# Designing a minibinder for sorting nexin-3

The site on sorting nexin-3 posed a mixed chemical problem: an exposed strand edge needed hydrogen-bond partners, while nearby nonpolar patches had to be covered amid charged side chains. Every structure and binding effect described here was inferred by computation, not observed.

Target sequence: MEASPKKPEALQRPDIKQQSFAEIYGVPENFLEIEVRSPQTHGIARKMYTDYEIVCRTNIPVFKLKSSVVRRRYSDFECFREILERESTRVSIPSLPGKVFTNRFSDEVIEARREGLEKFLQTVAGHPLLQTGSKVLCAFIQDPQWDKNQWI

Starting binder, 91 residues: MKRKRYYYFYRILENKKGERLLLNAEAKRKGNKYVFEVDEIYANLVTKEEAEKIDKVYEKEKNLKSLEDFLKFIGKSEKFKKIVKEFLEKQ

The predicted pose of the binder on its target:
Amino acid sequence: MEASPKKPEALQRPDIKQQSFAEIYGVPENFLEIEVRSPQTHGIARKMYTDYEIVCRTNIPVFKLKSSVVRRRYSDFECFREILERESTRVSIPSLPGKVFTNRFSDEVIEARREGLEKFLQTVAGHPLLQTGSKVLCAFIQDPQWDKNQWI
Amino acid sequence: MKRKRYYYFYRILENKKGERLLLNAEAKRKGNKYVFEVDEIYANLVTKEEAEKIDKVYEKEKNLKSLEDFLKFIGKSEKFKKIVKEFLEKQ
């Protein structure tokens, strides 16, 4: 494997055996819930787009709000990922679900994007290096006044 | 659709060369509050400054003291064990 600081270490799912934490002091209580839901398609013809609701619930201190709801469209995620990748030197930022040029407003495409964007956010929002090193992460997830022009 | 609440566990290792490796695990609660199933594991090199910022955010989690306990918790991934072993043995 090429030694790049942005390439992630390989990931493996642990075996199915249940693991007890009772022998370890200090059960972690910090949690994060990210949901991408409620797609809505707006506009007419060339100005049509779909946005999604991002719901966040957490007690992790880097997030300013314990509960938040904002709406974002796919191009907002593109901008966010680009900024996040520029901010990160040691974390490989996952790909977004792919661009779709045909049938992009079909229920199938909208749901596939919803699921992919949800997994994308869960991965990046949960990473301690991004939580502590990224200026854009919390703003994108929680700030209803997020404006991509302030981050370019 | 089911909401997924994730809990986070981490440890920062230092090798003989002074490099630091962040190990973090993303887990879901299984049943009672002391039993977790690990979904994802990450390993990243970090600077001293980055390590200190992470420790500050997660200061209540510093009670996970033993590397052996952490490795037992995150499971038996042979690839992950190899990564940790190679990191600790670097000259």

Each mutant carried two binder substitutions and was compared with the incumbent, the best design so far.

## Around the target's loops and strand edge

The first mutant combined Tyr34 to Arg with Glu50 to Ala. Tyr34 had rested on the target's Val27, while Glu50 had formed a salt bridge with its Arg90 and touched its Leu129. Predicted binding suffered. In a shifted pose, Arg34 hydrogen-bonded to Val27's backbone and Ala50 only grazed Leu129. Losing the charge pair was a plausible cause.

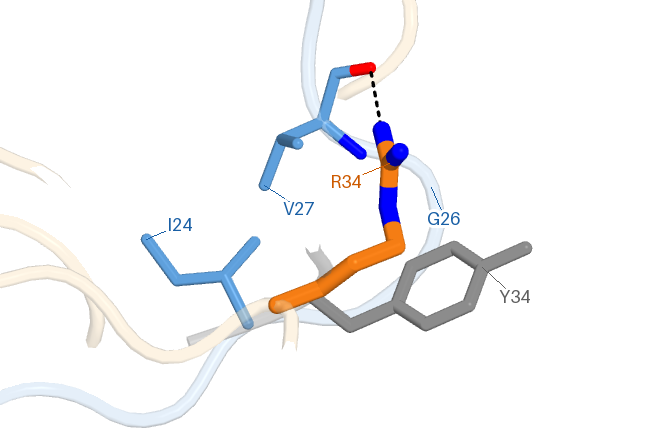
Tyr34 to Arg near target Ile24, Gly26 and Val27, with the old side chain gray, the new one orange and target residues blue. Each close-up shows one of several predicted models, with close polar atoms joined by dashes; the text follows the consensus of the predictions, so the two can differ.

Next came Leu45 to His and Glu61 to Arg. Leu45's backbone had hydrogen-bonded to target Arg90; Glu61 had touched target Pro28 and bonded to Glu29's backbone. This mutant was predicted to be about as able to bind as the incumbent. His45 kept the backbone bond, and Arg61 lay against target Glu29 and Asn30, suggesting that position 61 tolerated either charge.

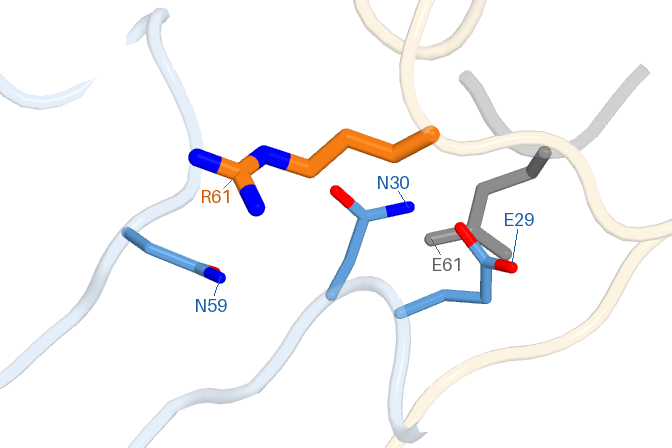
Glu61 to Arg beside target Glu29, Asn30 and Asn59.

Arg5 to Glu was paired with Phe9 to Arg. Arg5 had covered target Phe31 and formed a salt bridge with Glu33; Phe9 had met target Phe21 and Pro28. The modelled interaction roughly kept its strength. Both new side chains made only glancing contact, but the binder shifted and its Tyr42 reached target Thr123, perhaps compensating.

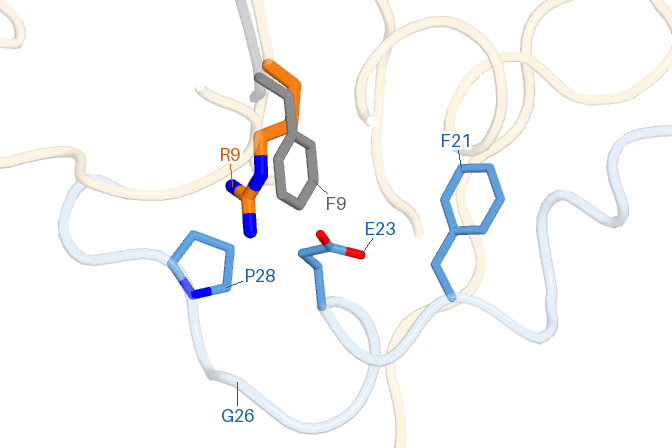
Phe9 to Arg with target Phe21, Glu23, Gly26 and Pro28.

Arg3 to Thr came with Ile41 to Val. Arg3 had sat near the target's like-charged Arg37 and Arg57, whereas Ile41 had no lasting contact. Computed binding was essentially unaffected. Neither replacement engaged the target, so any relief from repulsion was apparently small or offset.

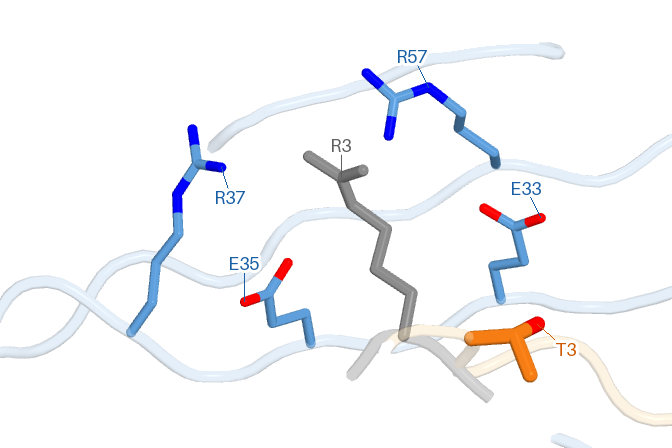
Arg3 to Thr near target Glu33, Glu35, Arg37 and Arg57.

## The binder's sheet and first helix

Leu22 to Ser accompanied Lys28 to Asp. Leu22 had leaned on target Pro128 and Leu129; Lys28 had no regular partner. The mutant was expected to bind about equally well. Neither new residue held a contact, suggesting that Leu22 was dispensable while the binder's Ile54 still covered Pro128.

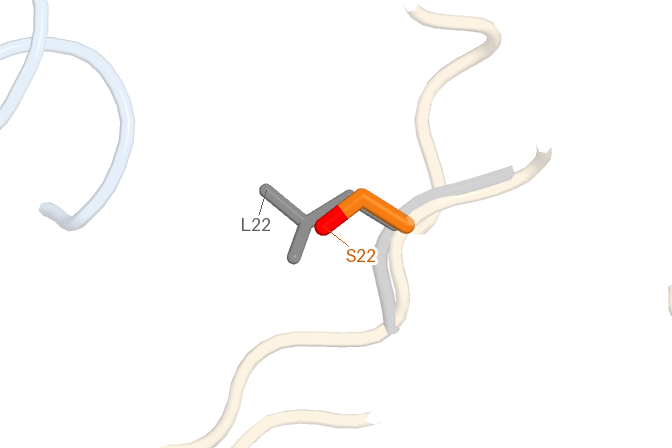
Leu22 to Ser, with no target residue near enough to draw.

Another mutant joined Tyr34 to His with Glu78 to Asp. Of the old residues, only Tyr34 had a steady contact, with target Val27. The predicted interaction stayed near the incumbent's strength. His34 merely brushed target Glu23 and Ile24, and Asp78 stayed uninvolved. This tolerance at position 34 pointed further toward Glu50 to explain the first mutant.

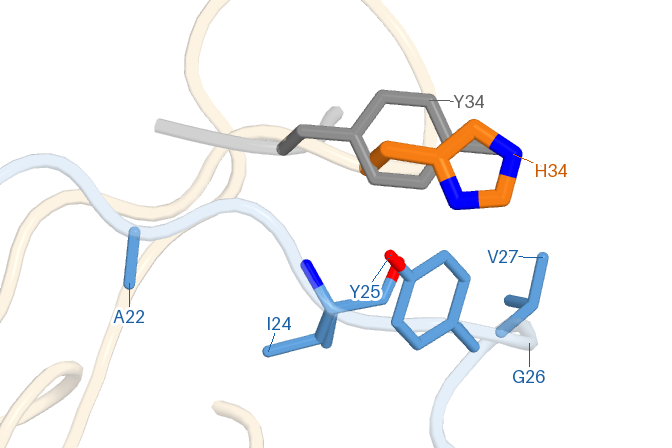
Tyr34 to His beside target Ala22, Ile24, Tyr25, Gly26 and Val27.

Lys53 to Pro and Glu61 to Asp followed. Lys53 had touched target Thr132, and Glu61 target Pro28 and Glu29. Predicted binding suffered severely. No reliable pose emerged, so new contacts could not be read. Proline lacks the backbone NH that a helix needs, making it the likelier culprit, although Asp61 could not be excluded.

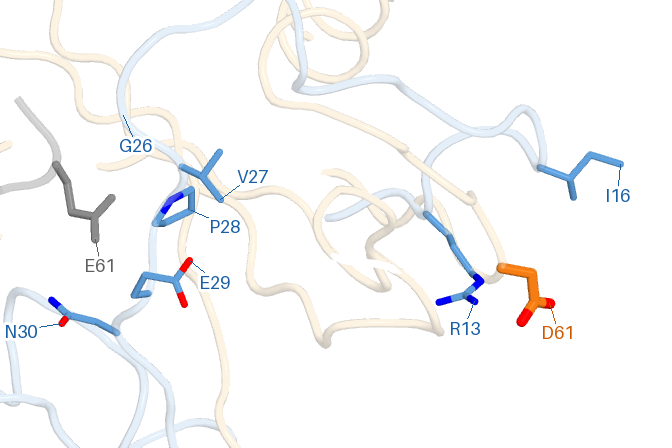
Glu61 to Asp, overlaid on the earlier pose, near target Pro28, Glu29 and Asn30.

Tyr8 to Ile was combined with Asn24 to His. Tyr8 had lain against target Leu32, Ile60 and Gly126, and Asn24 against Pro128. This mutant was predicted to be far better able to bind and became the incumbent. In a shifted pose, Ile8 met target Gly126 and Pro128 and paired its backbone with Asn30, while His24 contacted His127 and Pro128. A compact, strand-favoring isoleucine and a histidine ring may have fitted this surface more closely, though their contributions were not separated.

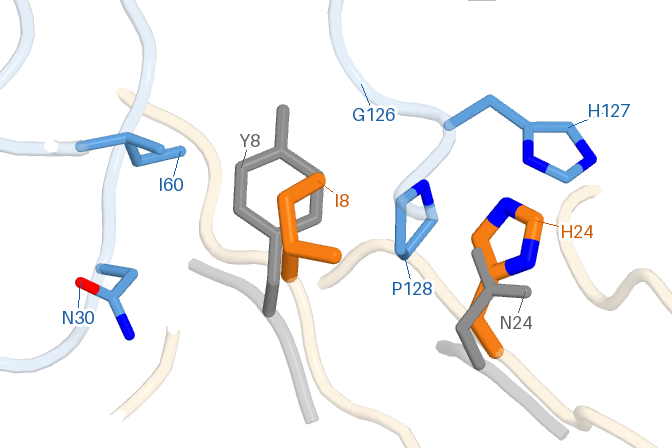
Tyr8 to Ile and Asn24 to His with target Asn30, Ile60, Gly126, His127 and Pro128.

On that background came Glu26 to Asp and Tyr34 to Leu. Glu26 had skimmed target Gln122, Thr123 and Gly126; Tyr34 now hydrogen-bonded to target Glu29. The computed interaction held about level. Asp26 grazed Gly126 and Leu34 lost contact, again suggesting that position 34 contributed little.

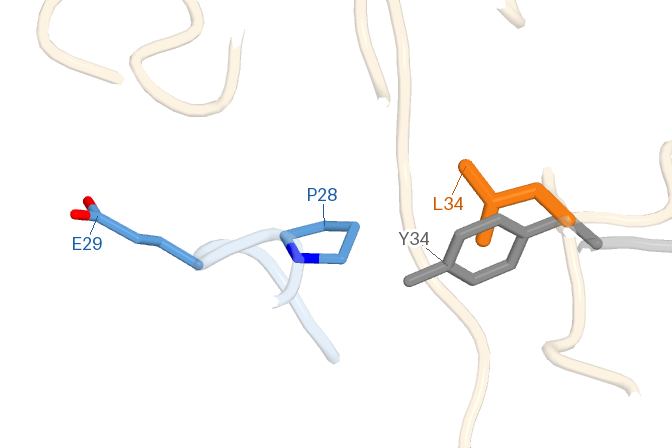
Tyr34 to Leu near target Pro28 and Glu29.

## The fourth strand and outlying positions

Ile41 to Ser and Lys65 to Arg replaced two residues without steady target contacts. Predicted binding improved, and both were carried forward. Ser41 lightly touched target Ser92 and His127, and Arg65 reached target Ile24. The pose shifted and two salt bridges disappeared, so the contacts offered no clear explanation.

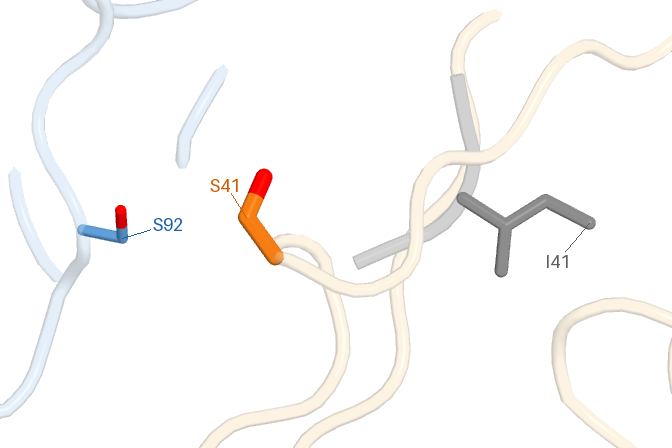
Ile41 to Ser beside target Ser92.

Leu45 to Met came with Val84 to Ile. Leu45 had supplied the backbone bond to target Arg90; Val84, in the third helix, had no target partner. The mutant was expected to be better able to bind and took over as incumbent. Met45 kept the bond and Ile84 remained uninvolved, leaving the gain unexplained by contacts.

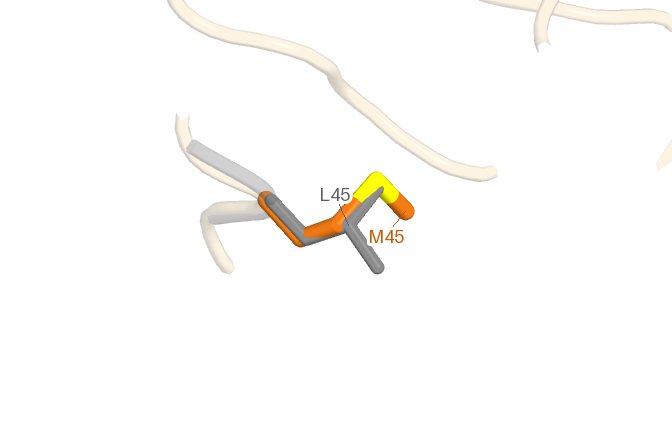
Leu45 to Met, with no target residue within drawing range.

Lys4 to Leu was tried with Asn44 to Tyr. Lys4 had grazed target Leu32, Glu33 and Glu35, while Asn44 had hydrogen-bonded to target His127 and Arg90's backbone. The modelled interaction lost a great deal of strength. Leu4 lay against the two glutamates. Tyr44 touched target Arg90, Val91, His127 and Leu129 but made neither hydrogen bond. Bulk probably could not replace the small amide's precise polar fit.

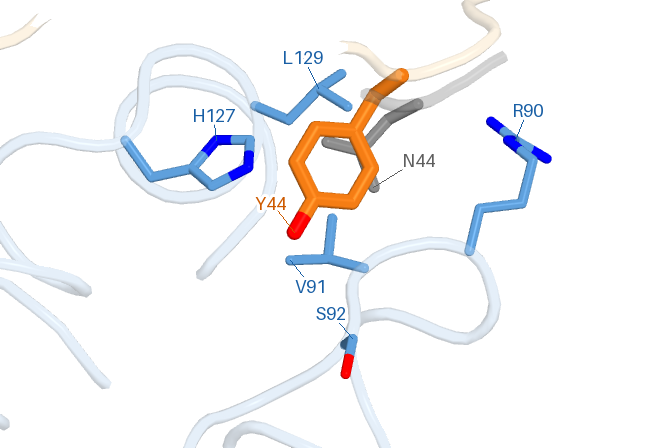
Asn44 to Tyr among target Arg90, Val91, Ser92, His127 and Leu129.

## The helix face and backbone hydrogen bonds

Ile54 to Phe was joined by Asn63 to Ala. Ile54 had nestled against target Pro128, Leu129 and Thr132; Asn63 had bonded to the backbone of target Gly26. Computed binding suffered badly. Phe54 retained only Pro128, Ala63 just brushed target Glu29, and the binder's Asn44 lost its bond to Arg90. An ill-fitting ring, the missing amide, or both could have been responsible.

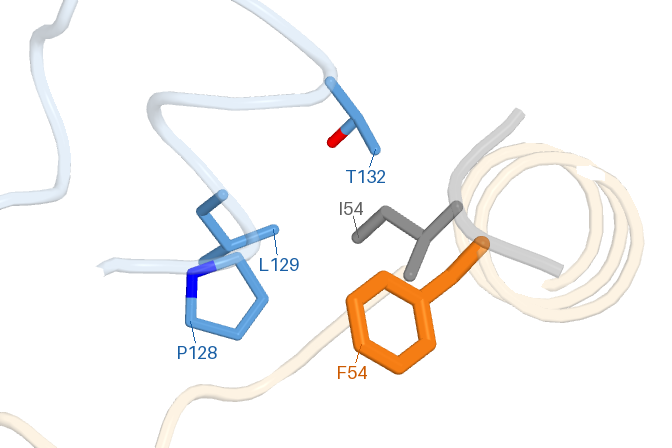
Ile54 to Phe with target Pro128, Leu129 and Thr132.

Met45 to Gln accompanied Lys62 to Arg. Met45 had held the backbone bond to target Arg90, and Lys62 had no consistent contact. The mutant was predicted to be less able to bind. Arg62 found no partner, while Gln45 only skimmed target Arg90 and Leu129. Since Leu, His and Met had all kept the bond, the shifted pose may have mattered more than polarity itself.

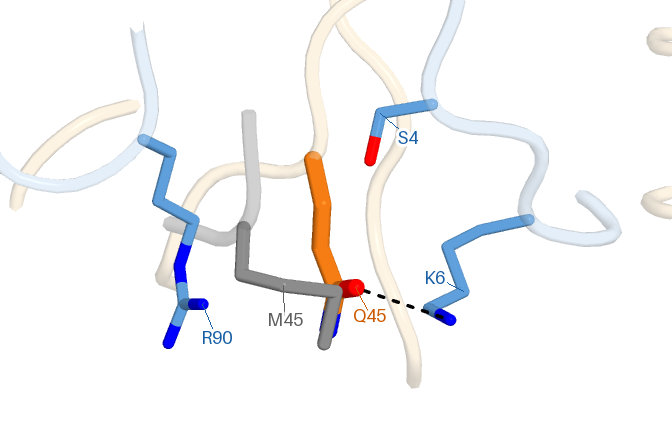
Met45 to Gln near target Ser4, Lys6 and Arg90.

Tyr6 to Gln was paired with Arg29 to Lys. Tyr6 had paired its backbone with target Leu32, lain against Leu32 and Gln122, and bonded to Gln122's backbone; Arg29 had no steady partner. The predicted interaction lost strength against the incumbent. Gln6 preserved all those contacts and Lys29 added none, so contacts did not explain the decline, though the aromatic ring may have buried more surface.

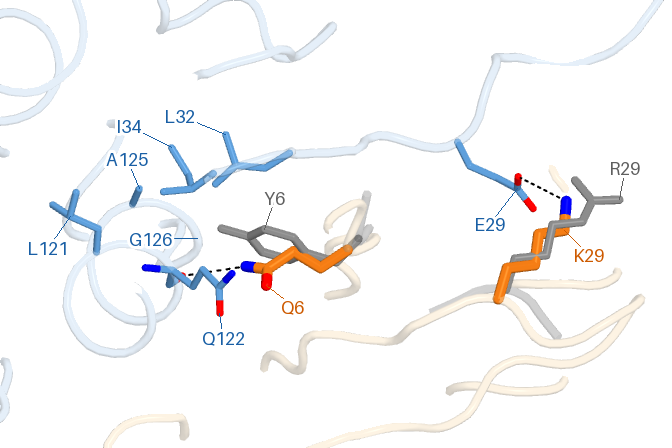
Tyr6 to Gln and Arg29 to Lys with target Glu29, Leu32, Ile34, Leu121, Gln122, Ala125 and Gly126.

## What the target wants

The best design carried Tyr8 to Ile, Asn24 to His, Ile41 to Ser, Leu45 to Met, Lys65 to Arg and Val84 to Ile. It was predicted to bind far better than the starting binder, with a confidently modelled interface.

Final sequence: MKRKRYYIFYRILENKKGERLLLHAEAKRKGNKYVFEVDESYANMVTKEEAEKIDKVYEKEKNLRSLEDFLKFIGKSEKFKKIIKEFLEKQ

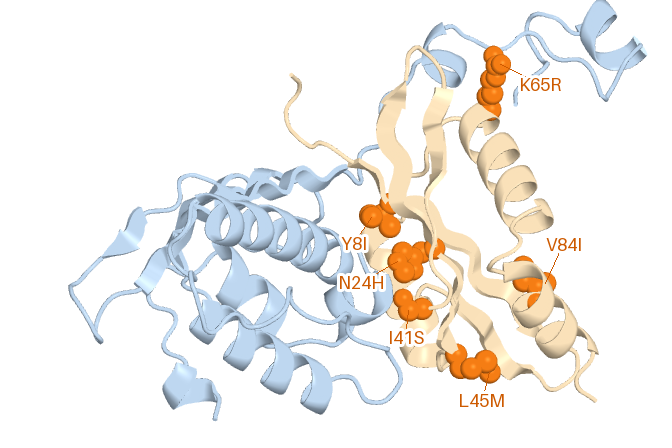
The final complex, with the target pale blue, the binder pale orange and the changed side chains as orange spheres.

Although paired substitutions left individual credit uncertain, the predictions favored a binder strand running along target Asn30 and Leu32, with aromatic Tyr6 and branched Ile8. They favored covering the target's His127, Pro128 and Leu129 with a ring at binder position 24 and a branched aliphatic residue at 54. Around target Arg90, they favored a small amide at binder position 44, a backbone hydrogen bond from Met45 and an acid at 50. Binder Asn63 supplied a further bond to target Gly26.

Binder positions 3, 22 and 34 appeared permissive. The predictions argued against proline in the first helix, large aromatics at 44 or 54, glutamine at 6 or 45, and trading well-placed polar contacts for loose packing.